# Side-chain replacements in a minibinder against a YceI-like protein

A site that mixes greasy and charged groups poses a double problem: a binder has to cover the hydrocarbon without leaving polar atoms buried and unpaired. Here the site belonged to a lipid/polyisoprenoid-binding YceI-like domain-containing protein from Actinomycetota, and the binder was a 65-residue miniprotein. All structures and outcomes below came from computational prediction, with no laboratory measurement behind them.

Target: MATDVTPERLAGTWNFAPVHSAATFSVKYLVAPFRGELTDVQAQLEGGRLTGAVKVASIAVKDENLAAHLQGPDFFDAEQHPEIAFSSDRIEIDGDRVTLTGELTIKGVSQPVTATGTISGPTEDFMGNVRLGLSLEATIDRTAYGVSWNAPLPKGGNALGNDVTLAVELEFHKA

Starting binder: SEEEEEKIIETGKDLLENNNPEEIKKILEKLGYEPDTKAYYIVYYFLNYFYKEDPEKIKEILKEI

Predicted structure:
């Protein structure tokens, strides 16, 4: 049986507020977390369905040569695959906890993904505007998407971990 | 591409000649990557990211490998 039950807190039409929204990634490099941001985030929340995209060209790390490499064919290949995209199948809310299942597309490859996190709101401000926040996290295997560059270590294994933690902060205002 | 690889190597050489913390050089040597290759300089770019974030992290990495 397909479910089309929409959590009441997500009902209706929501306008995305990009100024307060962000996406980050983290992966282990050697013994330390390597982190970056994707600064151009788009999302839509309509009828309890979440979709979104981030532009690969918006990768921000504190080394311009590394940023260029991450956009190259060994990593995200921004020229051929300019966006990382997500589309939800189901959103479940339990108190302030959220679980989303859906499909994530990186480098032209789509895989199922589960994201978990928290929801804040809906909350009404003094002007009657209703606001909603989603803070979501997922861990994925980058090699399943063809993002497989690595550097072998002398004692075996590789310098860059395969598990990438993706995190997103999204804000919406009720239409 | 061959042109992209050459640019990576050229940029990496310039950076290493002008701005190479001794600890990064030691990490590259200990990991055993061949100098003047694409892989060598991409590994350098990741290490330089850590150095710019916190130079002490580079010392920690050197101790752990």
């Amino acid at each position: 049986m397909a479910t089309d039950v929409t959590p009441e807190r997500l009902a209706g039409t929501w306008n995305f507020a990009p100024v307060h929204s962000a996406a980050t990634f983290s992966v282990k490099y050697l013994v330390a977390p390597f982190r970056g941001e994707l600064t151009d985030v788009q999302a839509q929340l309509e009828g309890g369905r979440l979709t979104g995209a981030v532009k690969v060209a918006s990768i921000a790390v504190k080394d311009e040569n590394l940023a260029a490499h991450l956009q190259g064919p060994d990593f995200f290949d921004a020229e051929q695959h300019p966006e990382i995209a997500f589309s939800s199948d189901r959103i479940e809310i339990d108190g302030d906890r959220v679980t989303l299942t859906g499909e994530l597309t990186i480098k032209g490859v789509s895989q199922p993904v589960t994201a978990t996190g928290t929801i804040s709101g809906p909350t009404e401000d003094f002007m009657g505007n209703v606001r909603l926040g989603l803070s979501l996290e997922a861990t994925i295997d980058r090699t399943a998407y063809g993002v497989s560059w690595n550097a072998p270590l002398p004692k075996g294994g590789n310098a860059l971990g395969n598990d990438v933690t993706l995190a997103v902060e999204l804000e919406f205002h009720k239409a | 591409s061959e042109e992209e690889e050459e640019k990576i190597i050229e940029t990496g050489k310039d950076l290493l000649e002008n701005n190479n913390p001794e600890e990064i050089k030691k990490i590259l040597e200990k990991l055993g990557y061949e100098p003047d290759t694409k892989a060598y300089y991409i590994v350098y770019y990741f290490l330089n990211y850590f150095y710019k974030e916190d130079p002490e992290k580079i010392k920690e990495i050197l101790k752990e490998i």

Each mutant was built on the current lead, the best design up to that point, and compared with it. The starting binder was the first lead, although it could not be placed reliably on the target.

## Mutant 1

With L31N, I42E and V43M, the binder ranked lower. All three replacements removed branched hydrophobic side chains, one from the second helix and two from the third. Neither mutant nor lead had a dependable binding mode, so contacts could not explain the difference.

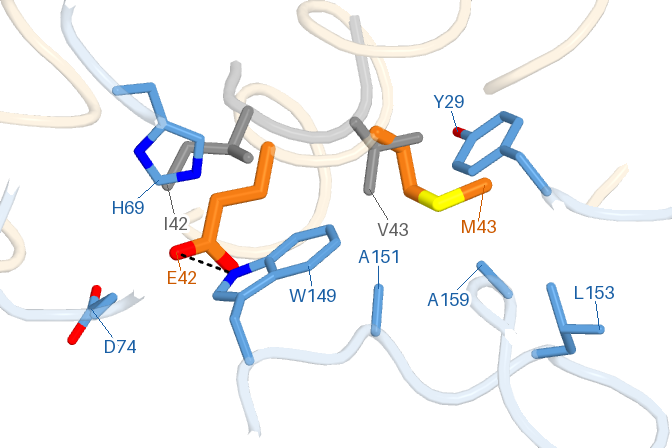
I42E and V43M near target Tyr29, His69 and Trp149, with old side chains gray, new ones orange and target residues blue, as in all close-ups. Only one of the repeated predictions is pictured each time, with dashes for its possible hydrogen bonds; the text goes by what most predictions agree on, which may be fewer bonds.

## Mutant 2

I42M and K52T left the prediction about level. The third helix gained a flexible methionine and lost a positive charge, but the binder's position stayed uncertain. The starting design remained the lead.

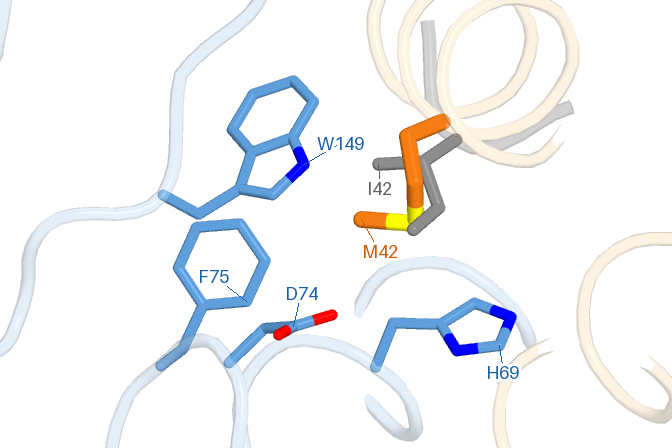
I42M with target His69, Asp74, Phe75 and Trp149.

## Mutant 3

Y45F and Y49S increased predicted affinity greatly, and the mutant became the current lead. A credible complex appeared, with the binder's Phe45 resting against target Asp63, Asn65 and Leu66. One helical turn along, Ser49 met target Phe34 and hydrogen-bonded to the backbone of target Lys62 and Asp63. Serine plausibly let the third helix approach more closely than tyrosine had, though the two replacements were not tested separately.

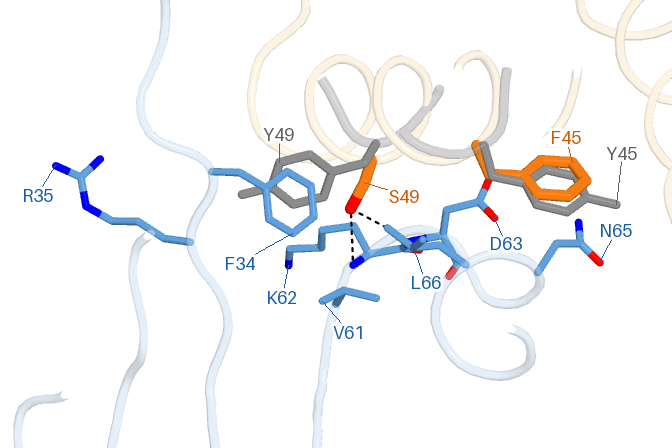
Y49S and Y45F with target Phe34, Lys62, Asp63, Asn65 and Leu66.

## Mutant 4

After Y33D, K38F and E64D, the modelled interface deteriorated severely, and the binder no longer had a trustworthy placement. In the lead, its loop residue Tyr33 had lain along target Ala151 to Pro154 and hydrogen-bonded to that backbone. Its Lys38 had formed a salt bridge with target Asp74, and its Glu64 had touched target Val31. Losing both the ring and the charge pair was a likely cause.

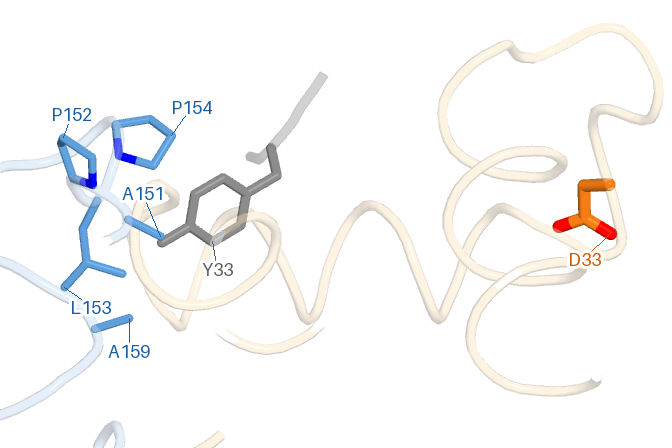
Y33D, laid onto the earlier design's pose, with target Ala151, Pro152, Leu153 and Pro154.

## Mutant 5

The mutant carrying F45L and F50L came out ahead and took over as lead. Leu45 kept target Asn65 and Leu66 but let go of Asp63, while Leu50 kept target Tyr29 and Phe34 but released Ala32 and Pro33. A few other contacts vanished, yet the binder's Ile8, Leu15 and Ser49 now reached target His69, Asn65 and Asp63, respectively. The smaller side chains may have let the helices settle more comfortably.

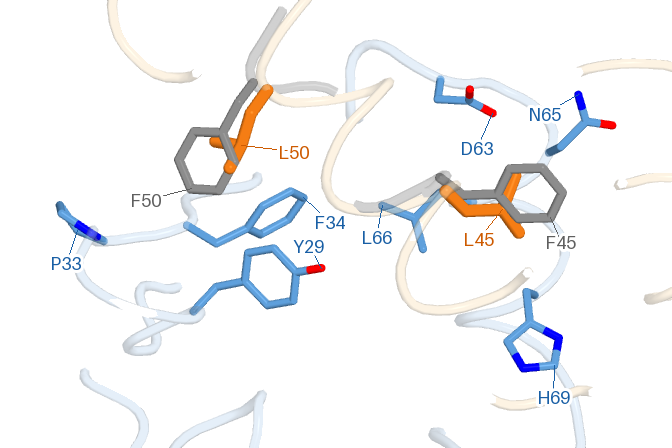
F50L and F45L with target Tyr29, Phe34, Asn65 and Leu66.

## Mutant 6

L15F with I61F was inferior by the score. The binder's Phe15 only grazed target Asn65, where leucine had made firm contact. In the fourth helix, Phe61 retained target Leu30 and Val31 but lost Ala32, and the binder's Glu64 slipped off that valine. Flat, rigid rings seemed to fit these surfaces less well than aliphatic side chains.

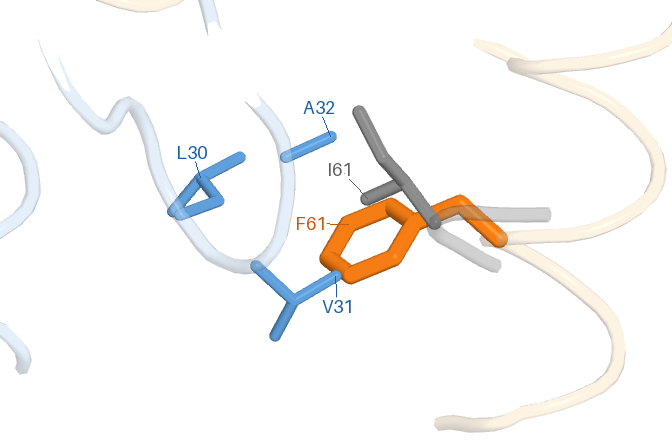
I61F with target Leu30, Val31 and Ala32.

## Mutant 7

Predicted affinity decreased with E4Y, I8A and Y33W. The binder's first helix lost its hold on target Pro73, His69 and Asn65. Trp33 still covered target Ala151 and Leu153, but Pro152 and the backbone hydrogen bonds were gone. Tryptophan lacks tyrosine's hydroxyl, which might have mattered, although the first-helix losses could equally have been responsible.

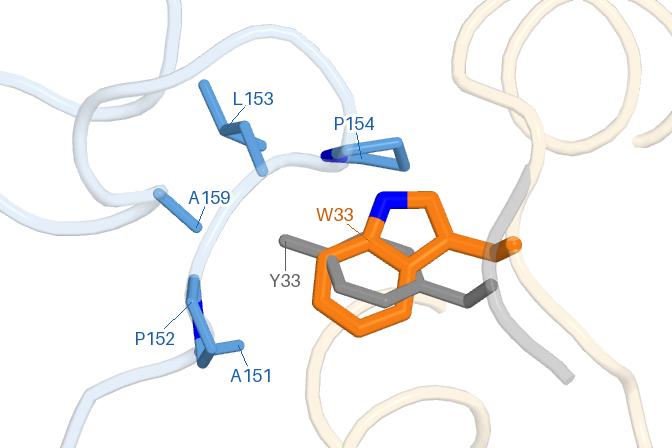
Y33W with target Ala151, Pro152 and Leu153.

## Mutant 8

L47V and L50F put the binder far behind in the prediction. Leu47 had sat against target Tyr29, which the shorter valine scarcely reached. Phe50 regained target Ala32 and Pro33, but Ser49 lost its close fit with target Asp63. Valine also favors helices less than leucine does, a possible further cost.

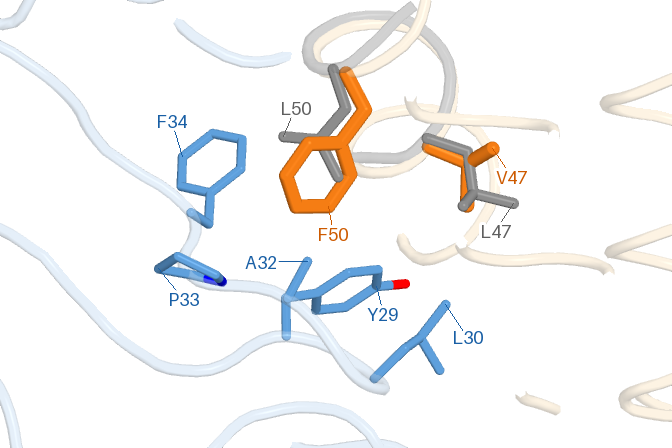
L50F and L47V with target Tyr29, Ala32, Pro33 and Phe34.

## Mutant 9

Combining L50F with E64A gave a design that ranked lower. The binder's Ala64 touched target Val31 as glutamate had, and Phe50 again spread onto target Ala32 and Pro33. The contacts offered no clear explanation. Together with mutants 5 and 8, however, the result suggested that leucine suited position 50 better, despite covering less of the target.

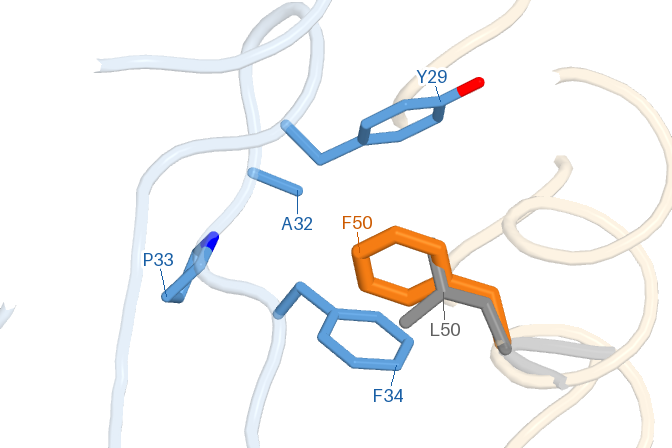
L50F with target Tyr29, Ala32, Pro33 and Phe34.

## Mutant 10

I42K and L45I caused a large decrease in predicted affinity. Lys42 kept isoleucine's contacts with target His69 and Trp149 and formed a salt bridge to target Asp74, but Lys38 lost its own bridge to that residue. Ile45 held target Leu66 and lost Asn65. One charge pair had merely replaced another, perhaps at the price of burying a charge beside aromatic rings.

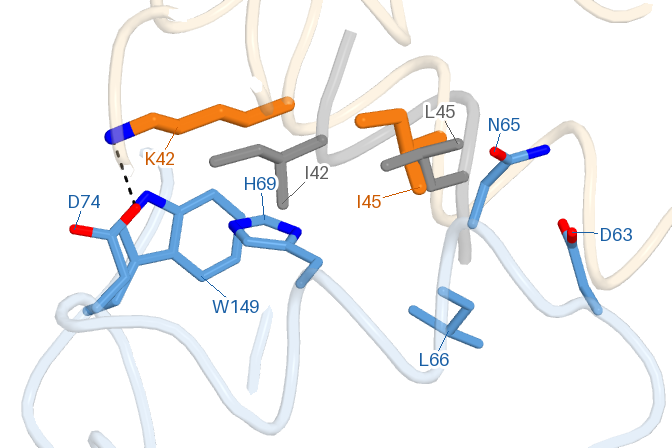
I42K and L45I with target Asn65, Leu66, His69, Asp74 and Trp149.

## Mutant 11

The modelled interface improved with P35E and V43S, making this the current lead. The binder's loop position 35 had no lasting target contact in either form, and Ser43 only brushed target Tyr29, to which Val43 had made a backbone hydrogen bond. The gains lay elsewhere: Ile42 reached target Phe75, and Lys57 hydrogen-bonded to the backbone of target Pro33. Any benefit was probably indirect, through a small shift in seating.

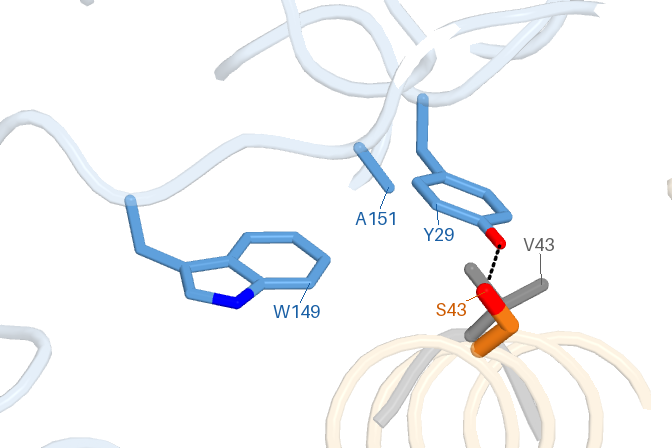
V43S with target Tyr29, Trp149 and Ala151.

## Mutant 12

L45F and N48R made no appreciable difference to the ranking. Arg48 turned asparagine's hydrogen bond with target Asp63 into a salt bridge, the binder's Lys52 paired with target Asp63 and Glu64, and Phe46 reached target Trp149. Against that, Phe45 lost leucine's contact with target His69, and Ile42 left target Phe75. Gains and losses apparently cancelled, and the lead stood.

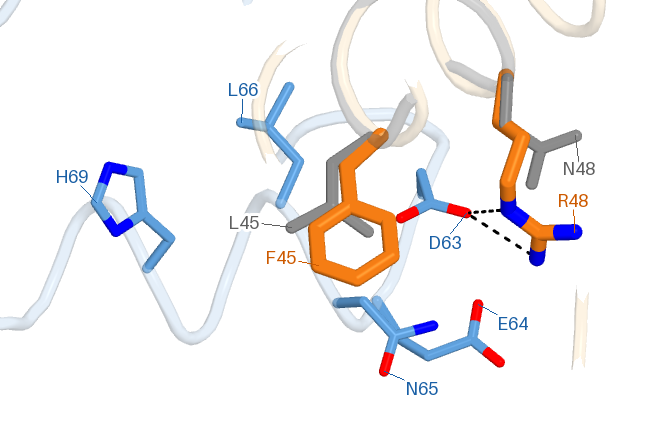
L45F and N48R with target Asp63, Glu64, Asn65, Leu66 and His69.

## Mutant 13

With L31W and N48R, the binder was markedly inferior by the score. The binder's Trp31 pressed against target Leu30 and Leu153, which leucine had only skimmed, and Arg48 again paired with target Asp63. These added contacts did not account for the drop. Since mutant 12 had tolerated Arg48, strain from the bulky tryptophan was the likelier cause.

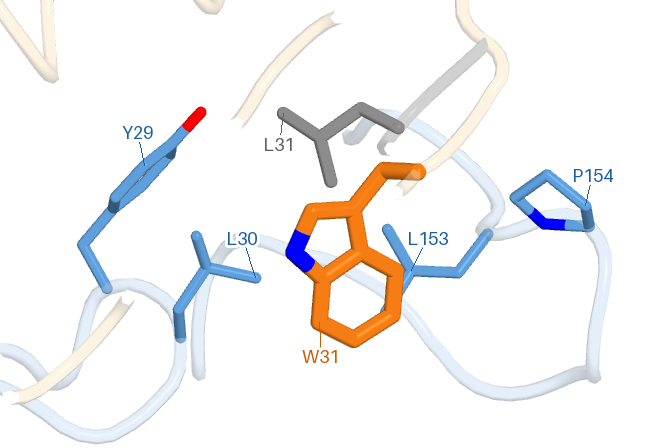
L31W with target Tyr29, Leu30, Leu153 and Pro154.

## Mutant 14

L45I together with K52R came out behind. Arg52 added a hydrogen bond to the backbone of target Lys62, while Ile45 traded target His69 for Asp63 and Ile42 lost target Phe75. As in mutant 10, isoleucine's branch close to the backbone may have fitted position 45 poorly, though it was never tested alone.

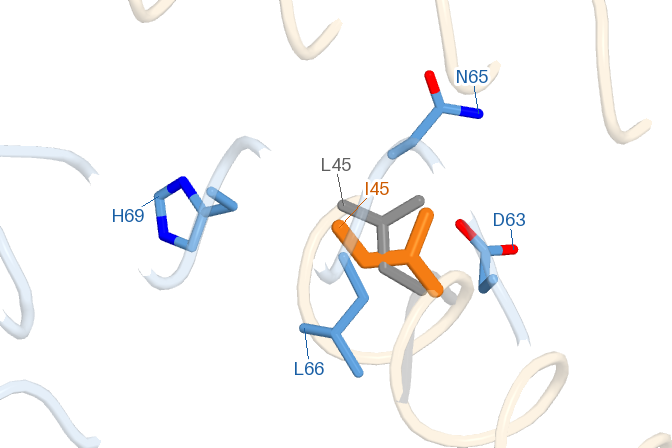
L45I with target Asp63, Asn65, Leu66 and His69.

## Mutant 15

Predicted affinity was essentially unchanged by A39I and L45F. Ile39 settled against target Ala151, which alanine had hardly reached, and Phe45 exchanged target His69 for Asp63. The binder's Phe46 gained target Trp149, but Ile42 lost target Phe75 and Ile61 lost target Val31. Hydrophobic contact seemed to have been redistributed, and the lead was kept.

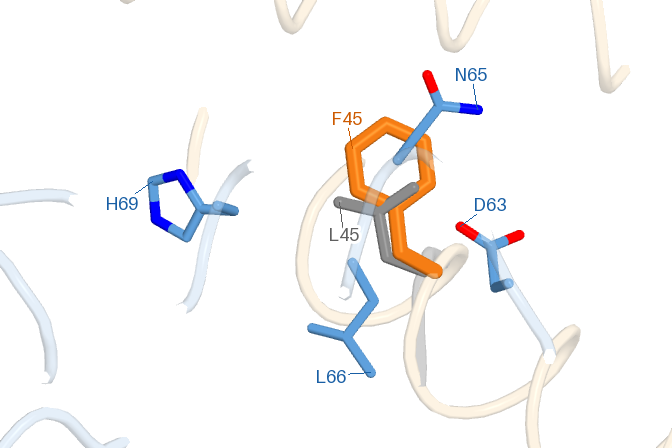
L45F with target Asp63, Asn65, Leu66 and His69.

## Mutant 16

The design with Y33T and E60D ranked much lower. The binder's Thr33 gave up tyrosine's contacts with target Ala151 and Pro152, including the backbone hydrogen bond, and Asp60 fell short of target Val31. Both side chains were probably too short. Threonine kept a hydroxyl but lacked the ring that could carry it to the target loop.

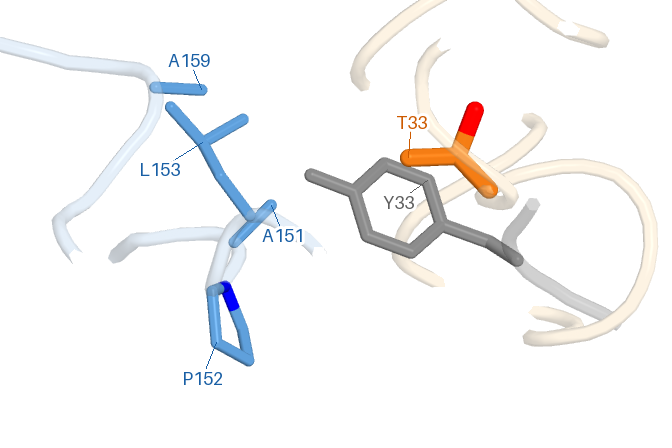
Y33T with target Ala151, Pro152 and Leu153.

## Mutant 17

A39I, L45F and N48R together were superior by the score, and the mutant became the current lead. Ile39 met target Ala151, Phe45 lay against target Asn65 and Leu66, and Arg48 and Lys52 formed salt bridges with target Asp63. Phe46 gained target Trp149 and Leu50 gained target Ala32, although contacts with target His69 at position 45 and Phe75 at position 42 were lost.

Alongside Phe45, neither Arg48 nor Ile39 had sufficed in mutants 12 and 15. Securing the third helix at both spots may have been what tipped the balance.

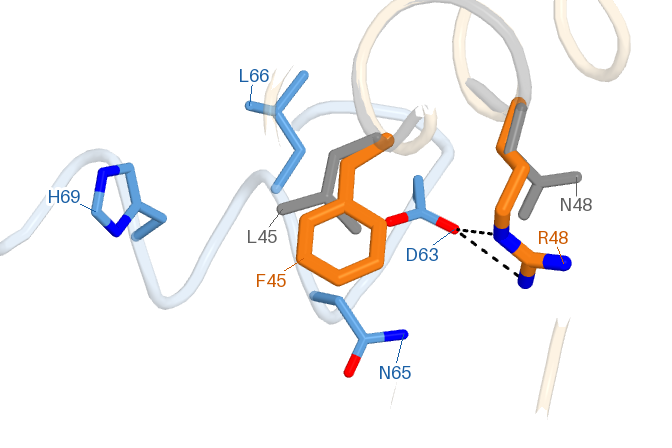
L45F and N48R with target Asp63, Asn65, Leu66 and His69.

## Mutant 18

K38R, S43D and I61L made the modelled interface deteriorate sharply, leaving no reliable binding mode. In the lead, Lys38 had paired with target Asp74, Ser43 had lain just beside target Tyr29 and Ala151, and Ile61 had covered target Leu30 to Ala32. A carboxylate at position 43, in largely nonpolar surroundings, was a plausible culprit, but either conservative replacement could have contributed.

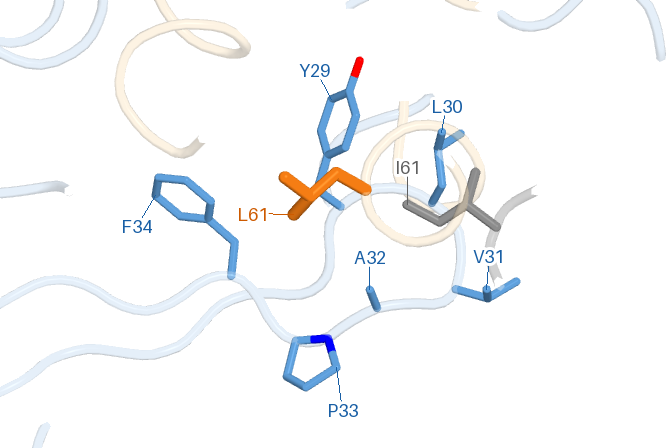
I61L, laid onto the earlier design's pose, with target Leu30, Val31 and Ala32.

## The overall best design

Mutant 17 was the best design, with a confidently modelled interface and a ranking far above the start. It carried P35E, A39I, V43S, Y45F, N48R, Y49S and F50L.

Final binder: SEEEEEKIIETGKDLLENNNPEEIKKILEKLGYEEDTKIYYISYFFLRSLYKEDPEKIKEILKEI

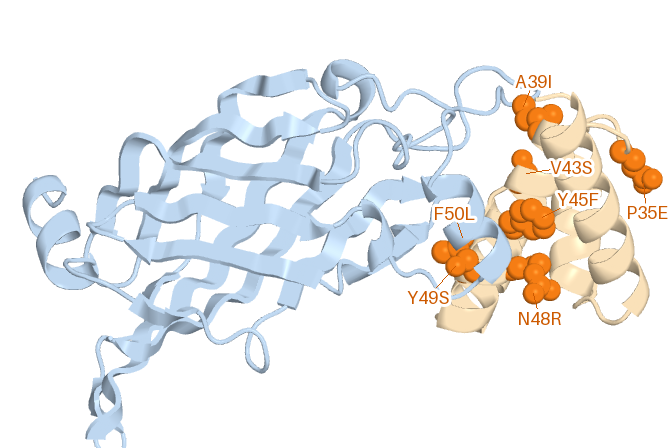
The final complex, with the target pale blue, the binder pale orange and side chains that differ from the start as orange spheres.

## What the predictions favored at this site

The binder's third helix carried most of the interface. At its center, Phe46, never itself replaced, contacted target Tyr29, Phe34, Leu66, Phe75, Trp149 and Leu160. Around it, the predictions favored isoleucine at binder positions 39 and 42, leucine at 47 and 50, and phenylalanine or leucine at 45. Small serines were favored at 43 and at 49, the latter hydrogen-bonding to the target backbone.

Positive side chains suited the acidic rim, with Lys38 facing target Asp74 and Arg48 and Lys52 facing target Asp63. On the flanks, the predictions favored the binder's Tyr33 against target Ala151 and Pro152, and its Ile61, with long glutamates at 60 and 64, around target Val31.

Designs fared worse in the predictions when they replaced Tyr33, put charge at 42 or 43, put branching near the backbone at 45 or 47, or placed rings at 15, 31, 50 or 61. Every replacement came with others, so these preferences remained inferences. Added contacts alone were a poor guide to which design would rank higher.